# A nanobody against a Crp-type helix-turn-helix protein

A proline in a loop near the C-terminus is the landmark of this site on an HTH crp-type domain-containing protein from Eubacteriales. Its ring offers a small nonpolar surface, and nearby lie isoleucines, leucines and a scattering of charged side chains. The binder was a 121-residue nanobody. All structures and binding effects described here came from computation, and none was measured.

Target sequence: MLTHKIEHMAQKNTRDKLLSYLSMEAEKSGSAEFRIPFNRQQLADYLSVDRSAMSRELSHMKEEGILEYQRNRFRLISPRISS

Starting nanobody: QVQLQESGGGLVQAGGSLRLSCAASGRTDSINFMGWFRQAPGTEREFVAAINVIFGITYYADSVKGRFTISIDKAKNTVYLQMNSLKPEDTAVYYCAAITRGNRDGEFEYWGQGTQVTVSS

Here is the predicted structure of the unmutated complex.
């Protein structure tokens, strides 16, 4: 029971940690497209998450249409604001 | 499908404030962005403000920065536009709009019917 609960908490945290981190980087860069200073293993270590779980969550976020990525480049999907 | 209903428009004196609301219904869990556009007679519809409902990032037209604030109540699926320091040039029909999951080009797909805002001098 305790081991199962810890596993659930870790899975629940991965998305939140990614969202918080990527939001911070977008704000810092002043752009919805930015680079991070980590490869996937380094990012997973920095966020204290499982690398495989993190990669799956990034894939889910991409499928949901909220971001794109390639290597260490990320793009948060932005609205077209041409008036 | 997503449906959008604006409210809160009206007549206000220059320098005044008004808050617009936009309630979303239908497949609201698919919404990634909500925003506001406006159109005055004889002009093209122009962007006012938007919010990324996932990341909380806000976007503003230069003409409204510092005066207007967009916010969202996720529990009610409702976005708000707080309009302060209103000017006669803010007079327009204000439209709520939304972008749903999977839309990668950033075009607003769903639109409300609009609510009139009139700012008298």

Residues are numbered sequentially along each chain, without an antibody numbering scheme. In the starting model, the nanobody's Phe33, Tyr59, Ile99 and Phe108 gathered around that proline, the target's Pro79. Ile54 and Phe55 in CDR2 lay against a neighbouring patch that included the target's Leu19 and Ile66. Each mutant was made from the best design so far and compared with it, and every change was on the nanobody.

## Arg101→Leu

Arg101 in CDR3 rested against the target's Glu64. With leucine in its place, the modelled interface improved, and the change was kept. Leu101 packed on the target's Ile66 instead, which suggests that a compact hydrocarbon suited this spot better than a long, charged side chain.

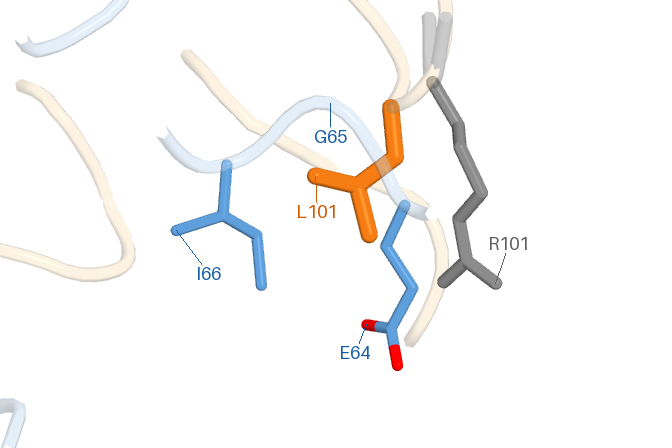
Arg101→Leu beside Glu64, Gly65 and Ile66, with the old side chain in gray, the new one in orange and the target's residues in blue. Dashes in these pictures mark polar contacts in a single prediction; the text follows the consensus of the predictions, so the two can differ.

## Arg104→Thr

Arg104, also in CDR3, formed a salt bridge with the target's Glu68 and a hydrogen bond to the backbone of its Lys62. Threonine left predicted affinity about the same and was not adopted. Thr104 made no lasting contact, so the arginine's bonds were apparently worth little, as is common for polar pairs competing with water.

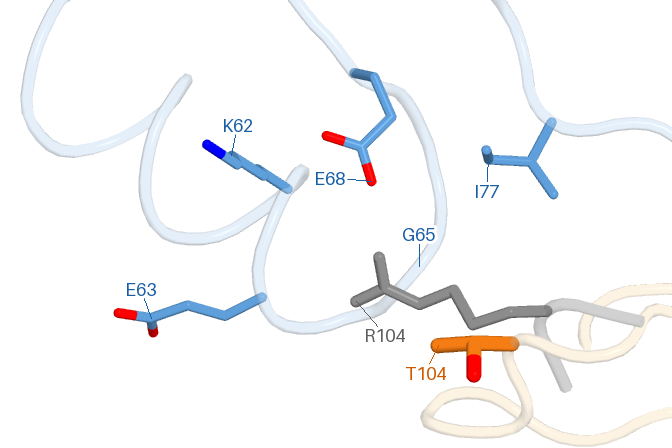
Arg104→Thr, with the target's Lys62 and Glu68 among the residues shown.

## Asp105→Arg

Asp105 in CDR3 only grazed the target's Arg80. The arginine mutant was superior by the score and became the best design so far. Arg105 scarcely reached Arg80 either. Elsewhere, Tyr59 picked up the target's Ser78 and Leu101 its Glu64, while Arg104 lost both of its bonds. The local contacts do not explain the gain, though the loop may have settled differently.

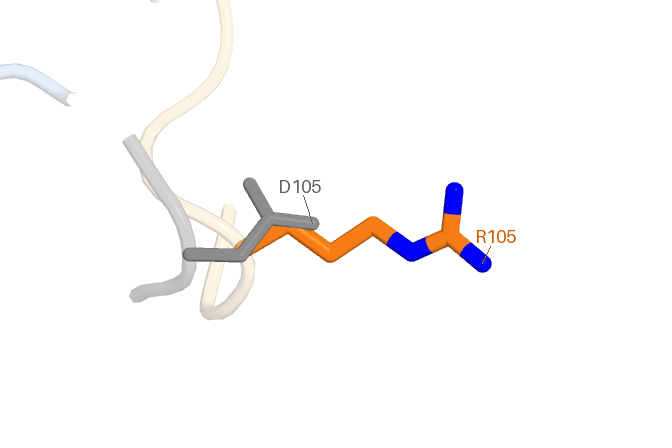
Asp105→Arg, with the old binder laid onto the new pose and no target residue near enough to draw.

## Ile54→Val

Ile54 in CDR2 packed on the target's Leu19 and Ile66. When it was shortened to valine, the modelled interface deteriorated, so isoleucine stayed. Val54 reached the same partners, but with one carbon fewer it probably filled the space less well. Among several other shifts, Asn32 lost a hydrogen bond to the backbone of the target's Gly65.

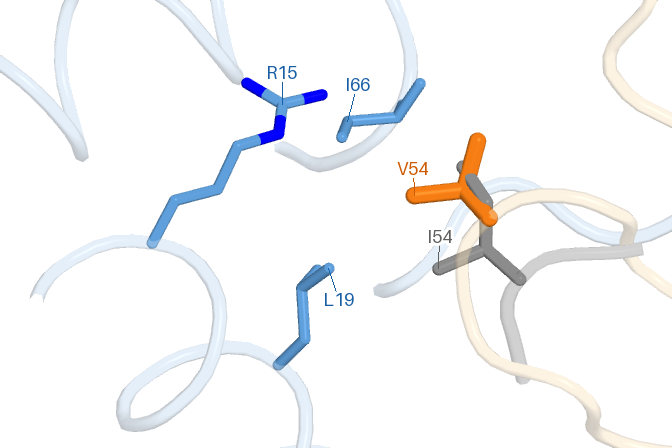
Ile54→Val near the target's Arg15, Leu19 and Ile66.

## Asn32→Ile and Leu101→Arg

Asn32 in CDR1 supplied that bond to Gly65, and Leu101 lay against the target's Glu64 and Ile66. Changing them together to isoleucine and arginine made predicted affinity far lower, and the pair was dropped. Ile32 packed on Ile66 but could not replace the hydrogen bond. Arg101 formed a salt bridge with Glu64, yet left Ile66 and came close to the like charge of the target's Arg15. Either change could have contributed.

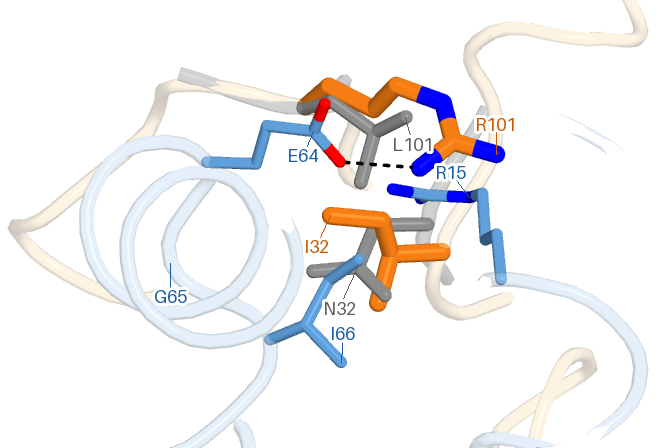
Asn32→Ile and Leu101→Arg among the target's Arg15, Glu64, Gly65 and Ile66.

## Phe33→Ile

Phe33 in CDR1 sat against the target's Ser78 and Pro79. Isoleucine gave a mutant level by the score, and phenylalanine was retained. Ile33 kept both contacts and added the target's Ile77, while bonds elsewhere came and went. In this setting, an aromatic ring did not seem essential.

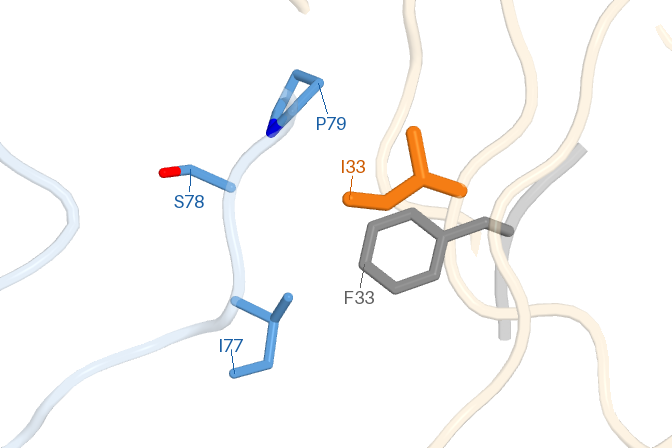
Phe33→Ile against the target's Ile77, Ser78 and Pro79.

## Leu101→Ile

Here Leu101, touching the target's Glu64 and Ile66, was exchanged for its isomer. The mutant was inferior by the score and was set aside. Ile101 had the same partners, although Asn32 lost its bond to the target's Gly65 and Tyr59 its contact with Ser78. Branching closer to the backbone may have made for a poorer fit.

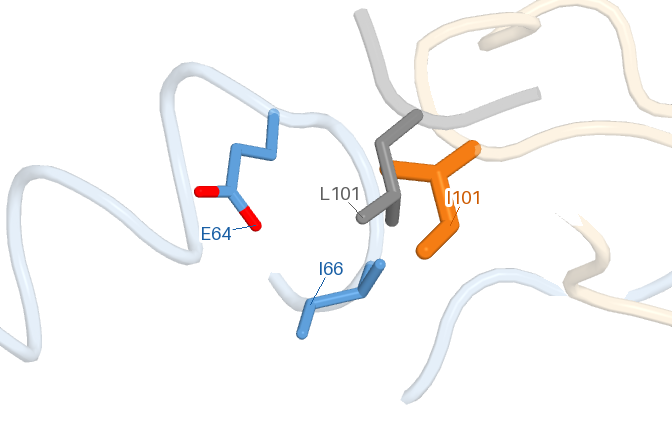
Leu101→Ile beside the target's Glu64 and Ile66.

## Ile99→Phe

Ile99 in CDR3 touched only the target's Pro79. With phenylalanine there, the modelled interface improved greatly, and this became the best design so far. The ring spread across Ile77, Ser78 and Pro79, probably covering surface that isoleucine could not reach; aromatic faces also pack well on proline.

The surroundings shifted too. Asn32 moved its hydrogen bond from the target's Gly65 to the backbone of Ile77, Phe55 and Ile57 made new contacts with the target's Ser23, and Tyr59 let go of Ser78 and Pro79.

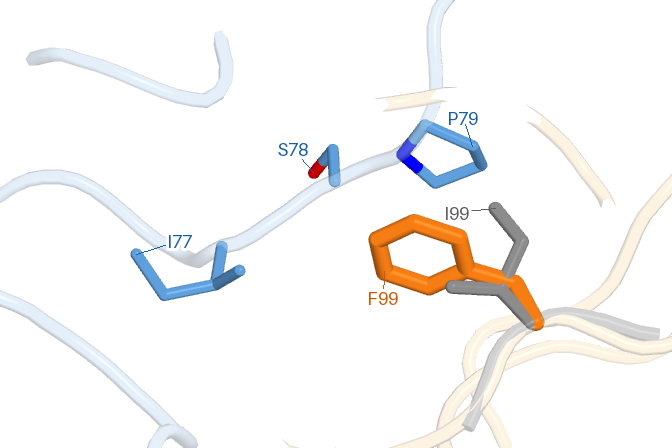
Ile99→Phe at the target's Ile77, Ser78 and Pro79, with the old binder laid onto the new pose.

## Gly56→Lys and Gly106→Tyr

Gly56 in CDR2 had no regular partner, while Gly106 in CDR3 made a backbone-to-backbone hydrogen bond with the target's Arg80. Lysine and tyrosine together gave higher predicted affinity, and both were carried forward. Tyr106 preserved the bond and packed on the target's Ile77 and Arg80, whereas Lys56 found no partner. The added packing is a plausible cause, but this mutant could not separate the two changes.

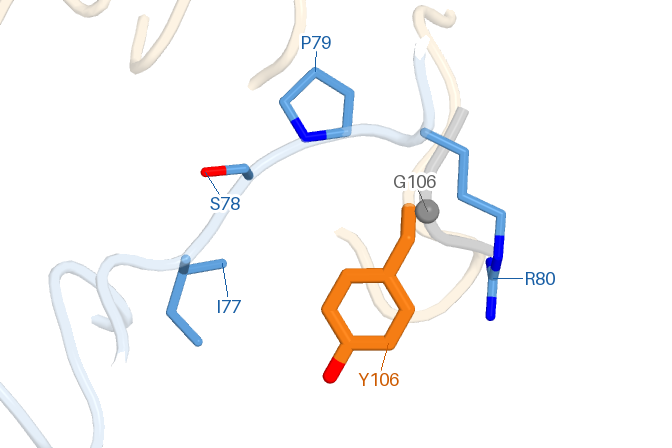
Gly106→Tyr alongside the target's loop from Ile77 to Arg80.

## Ala50→Met and Phe99→Trp

Ala50 in CDR2 just brushed the target's Ile81, and Phe99 covered its Ile77, Ser78 and Pro79. Enlarging both produced a mutant inferior by the score, which was discarded. Met50 packed on Ile81 and Trp99 kept the phenylalanine's partners, but Leu101 came away from the target's Ile66. One or both side chains may have been too bulky.

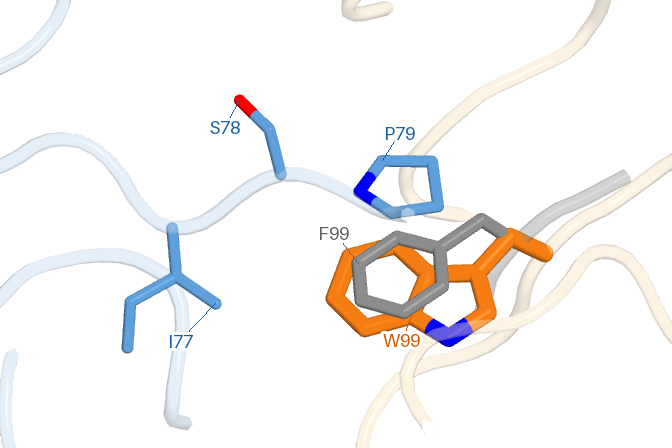
Phe99→Trp over the target's Ile77, Ser78 and Pro79.

## Phe33→Tyr and Tyr106→Phe

This mutant added a hydroxyl to Phe33, which lay on the target's Ser78 and Pro79, and removed one from Tyr106, which lay on its Ile77 and Arg80. Predicted affinity was lower, and neither change was kept. Tyr33 gained a hydrogen bond to the backbone of Ile77. Phe106 held the backbone bond to Arg80 but no longer packed on it, and Ile57 lost the target's Ser23. Burying a hydroxyl can cost more than its new bond repays, which may have happened at position 33.

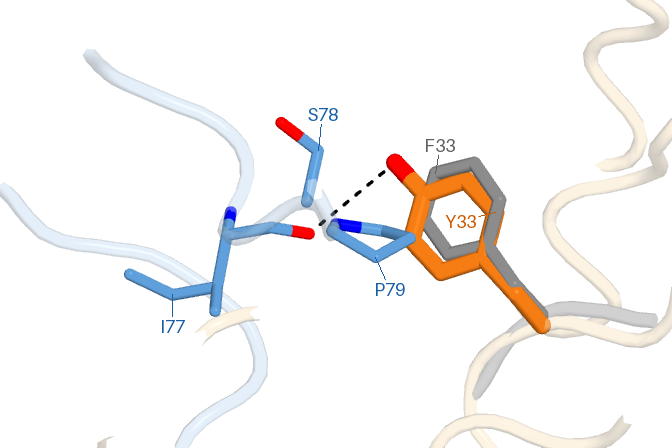
Phe33→Tyr next to the target's Ile77, Ser78 and Pro79.

## Leu101→Arg

Leu101, now touching only the target's Ile66, was returned to arginine with no other change. The modelled interface deteriorated, so leucine remained. Arg101 packed on both Glu64 and Ile66 without forming a salt bridge, and Ile54 lost the target's Leu19. The charged group was probably a poor match for Ile66, even with a glutamate nearby.

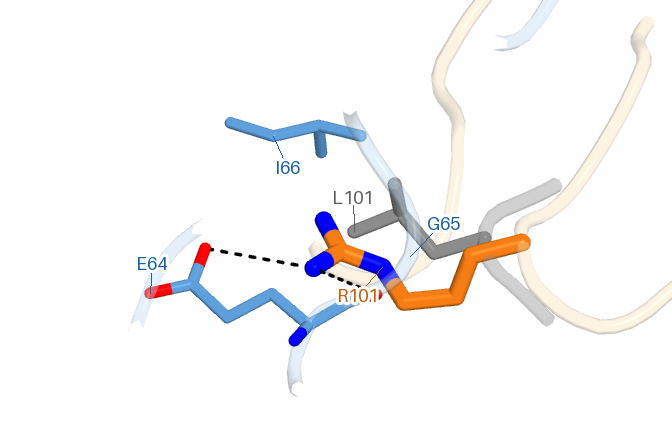
Leu101→Arg near the target's Glu64, Gly65 and Ile66.

## Phe108→Val

Phe108 in CDR3 packed on the target's Pro79. Valine was far inferior by the score and was rejected. The complex could no longer be modelled with confidence, so there were no reliable new contacts to read. The ring presumably helped enclose the proline, and may also have supported CDR3 itself.

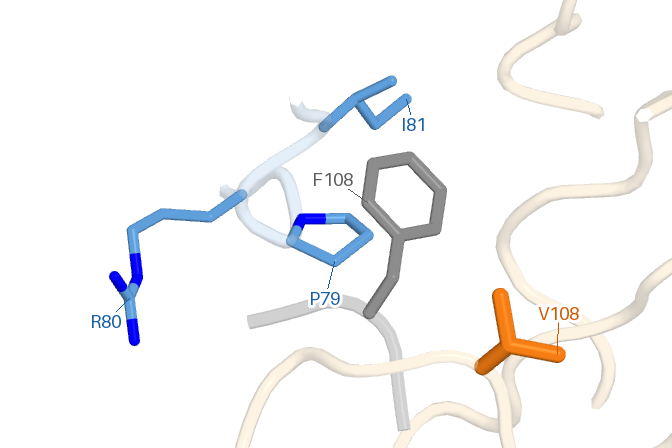
Phe108→Val by the target's Pro79, Arg80 and Ile81.

## Phe55→Val

Phe55 in CDR2 nestled among the target's Leu19, Leu22, Ser23, Ile66 and Leu76, with a backbone hydrogen bond to Ser23. Predicted affinity was much lower with valine, and the change went no further. No dependable binding pose emerged. Valine was most likely too short to fill this largely hydrophobic hollow.

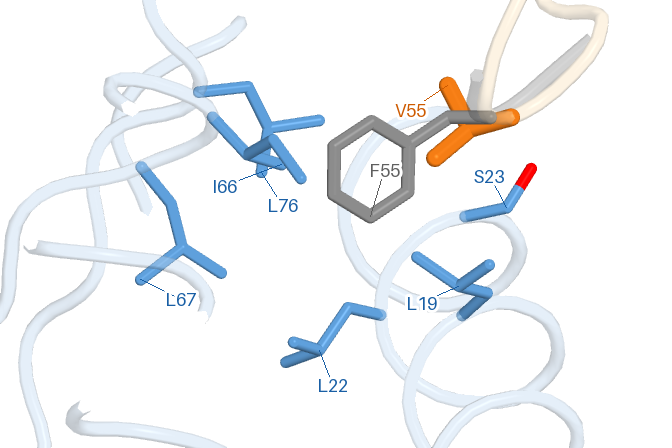
Phe55→Val laid onto the earlier design's pose, among the target's Leu19, Leu22, Ser23, Ile66 and Leu76.

## Tyr106→Phe

Tyr106, which lay along the target's Ile77 and Arg80, was now changed alone. The modelled interface was essentially as good as before, and tyrosine stayed. Phe106 kept Ile77 and the backbone bond, losing only the packing on Arg80. The hydroxyl therefore seemed dispensable, which pointed to Phe33→Tyr as the likelier source of the loss when the two were combined.

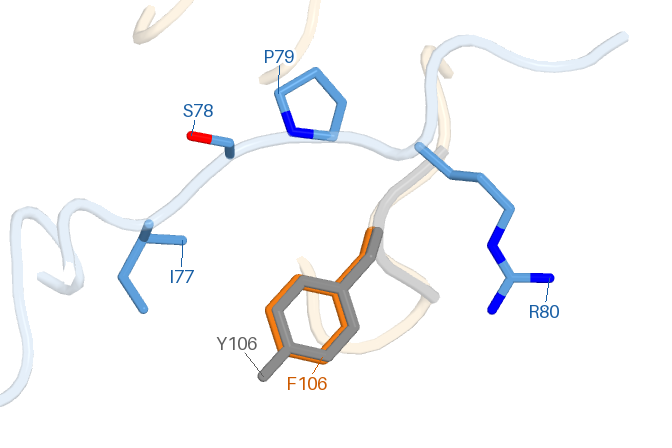
Tyr106→Phe beside the target's Ile77, Ser78, Pro79 and Arg80.

## Leu101→Arg and Tyr106→Gly

Both positions went back to their starting residues, replacing the leucine on the target's Ile66 and the tyrosine on its Ile77 and Arg80. The mutant was inferior by the score and was not pursued. Gly106 retained only the backbone bond, Arg101 lay on Glu64 and Ile66, and Ile54 and Phe55 lost the target's Leu19 and Ile66, respectively. Since Leu101→Arg alone had also cost ground, the worth of the ring at 106 remained unsettled.

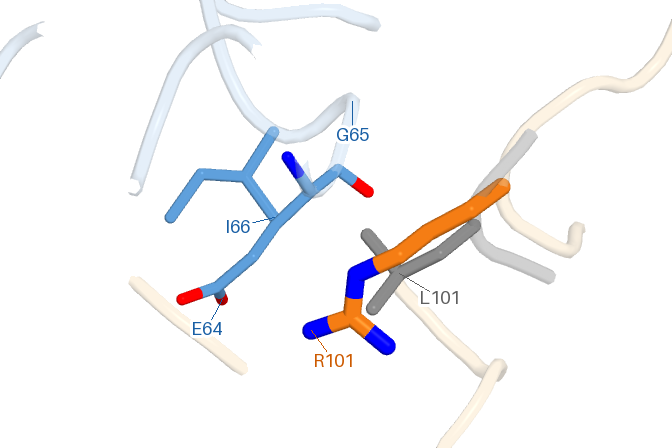
Leu101→Arg at the target's Glu64, Gly65 and Ile66.

## Phe33→Leu

Phe33, still on the target's Ser78 and Pro79, was replaced with leucine. The modelled interface deteriorated sharply, and phenylalanine was kept. Leu33 touched the same residues, and the only contact lost was between Ile57 and the target's Glu27, which hardly explains so large a drop. Isoleucine had been tolerated here, but before Phe99 arrived on the same stretch of target, so either side-chain shape or the altered surroundings could have mattered.

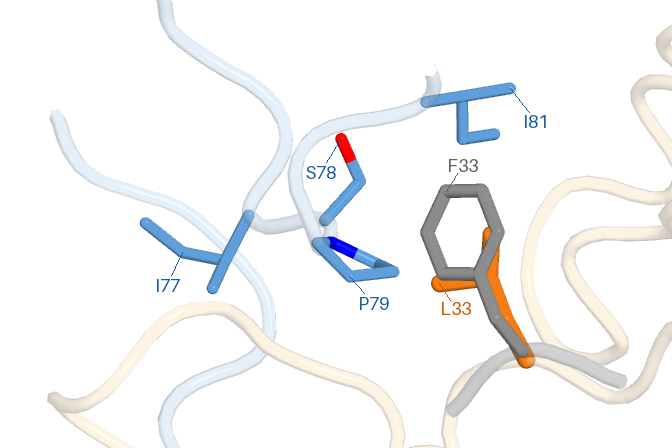
Phe33→Leu near the target's Ile77, Ser78, Pro79 and Ile81.

## Ile54→Phe and Tyr106→Arg

Ile54 bridged the target's Leu19 and Ile66, and Tyr106 its Ile77 and Arg80. With phenylalanine and arginine in these places, predicted affinity was lower, and the pair was abandoned. Phe54 held only Ile66. Arg106 packed along the loop and hydrogen-bonded to the target's Ser78, but brought its positive charge close to Arg80, while Phe99 lost Ile77 and Ser78. Lost packing, repulsion or both may have outweighed the new bonds.

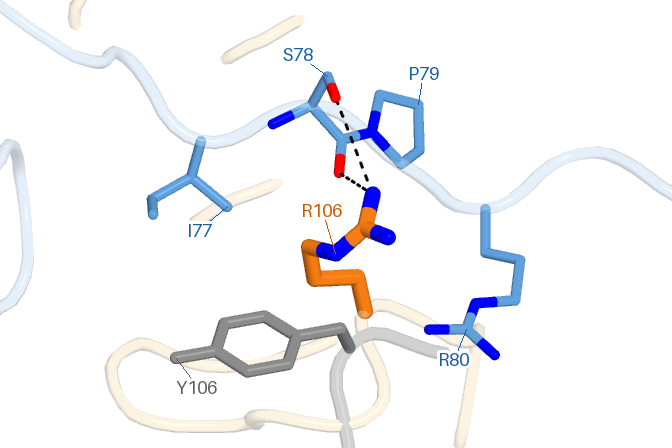
Tyr106→Arg along the target's Ile77, Ser78, Pro79 and Arg80.

## Ile57→Ser

Ile57 in CDR2 leaned on the target's helix at Ser23 and Glu27. The serine mutant was far inferior by the score and was not taken up. Its position on the target became uncertain. Although both partners were polar, isoleucine had probably covered their hydrocarbon portions and sheltered the nearby Phe55, which a small polar residue could not do.

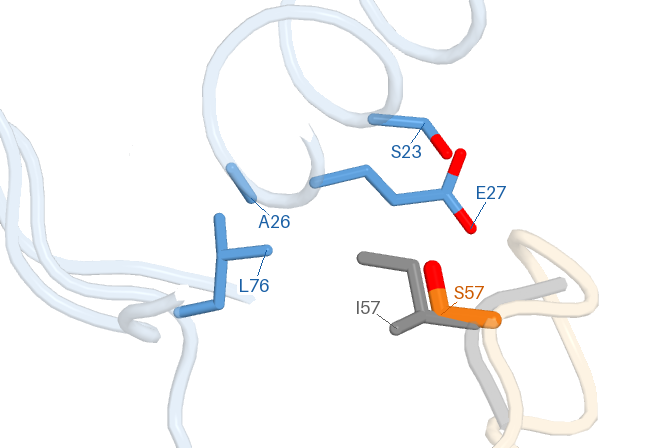
Ile57→Ser laid onto the earlier design's pose, near the target's Ser23, Ala26, Glu27 and Leu76.

## What this target wants from a binder

The best design overall carried Gly56→Lys, Ile99→Phe, Arg101→Leu, Asp105→Arg and Gly106→Tyr. It was far superior to the start by the score, and its interface was modelled with confidence.

Final nanobody: QVQLQESGGGLVQAGGSLRLSCAASGRTDSINFMGWFRQAPGTEREFVAAINVIFKITYYADSVKGRFTISIDKAKNTVYLQMNSLKPEDTAVYYCAAFTLGNRRYEFEYWGQGTQVTVSS

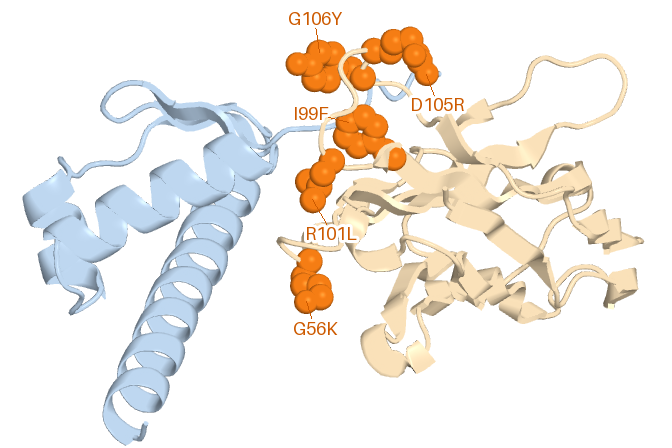
The whole final complex, with the target in pale blue, the nanobody in pale orange and side chains that differ from the start as orange spheres.

The predictions favored close nonpolar packing on two neighbouring surfaces. Around the target's Ile77, Ser78 and Pro79, they favored phenylalanine at nanobody positions 99 and 108, with phenylalanine also the safest choice at 33. On the patch formed by the target's Leu19, Leu22, Ile66 and Leu76, they favored Phe55 in the hollow, flanked by Ile54 and Ile57, with Leu101 against Ile66.

At the edge, tyrosine and phenylalanine served about equally at 106, where every residue tried kept the backbone bond to the target's Arg80. Arg105 was preferred to aspartate for unclear reasons, and Lys56 was never tested alone.

The predictions argued against shrinking positions 54, 55, 57 or 108, against leucine and probably tyrosine at 33, and against arginine or isoleucine at 101. Enlarging 50 and 99 together also fared poorly. Salt bridges and extra hydrogen bonds were unreliable guides to predicted affinity, which responded most to how well hydrophobic side chains appeared to fit.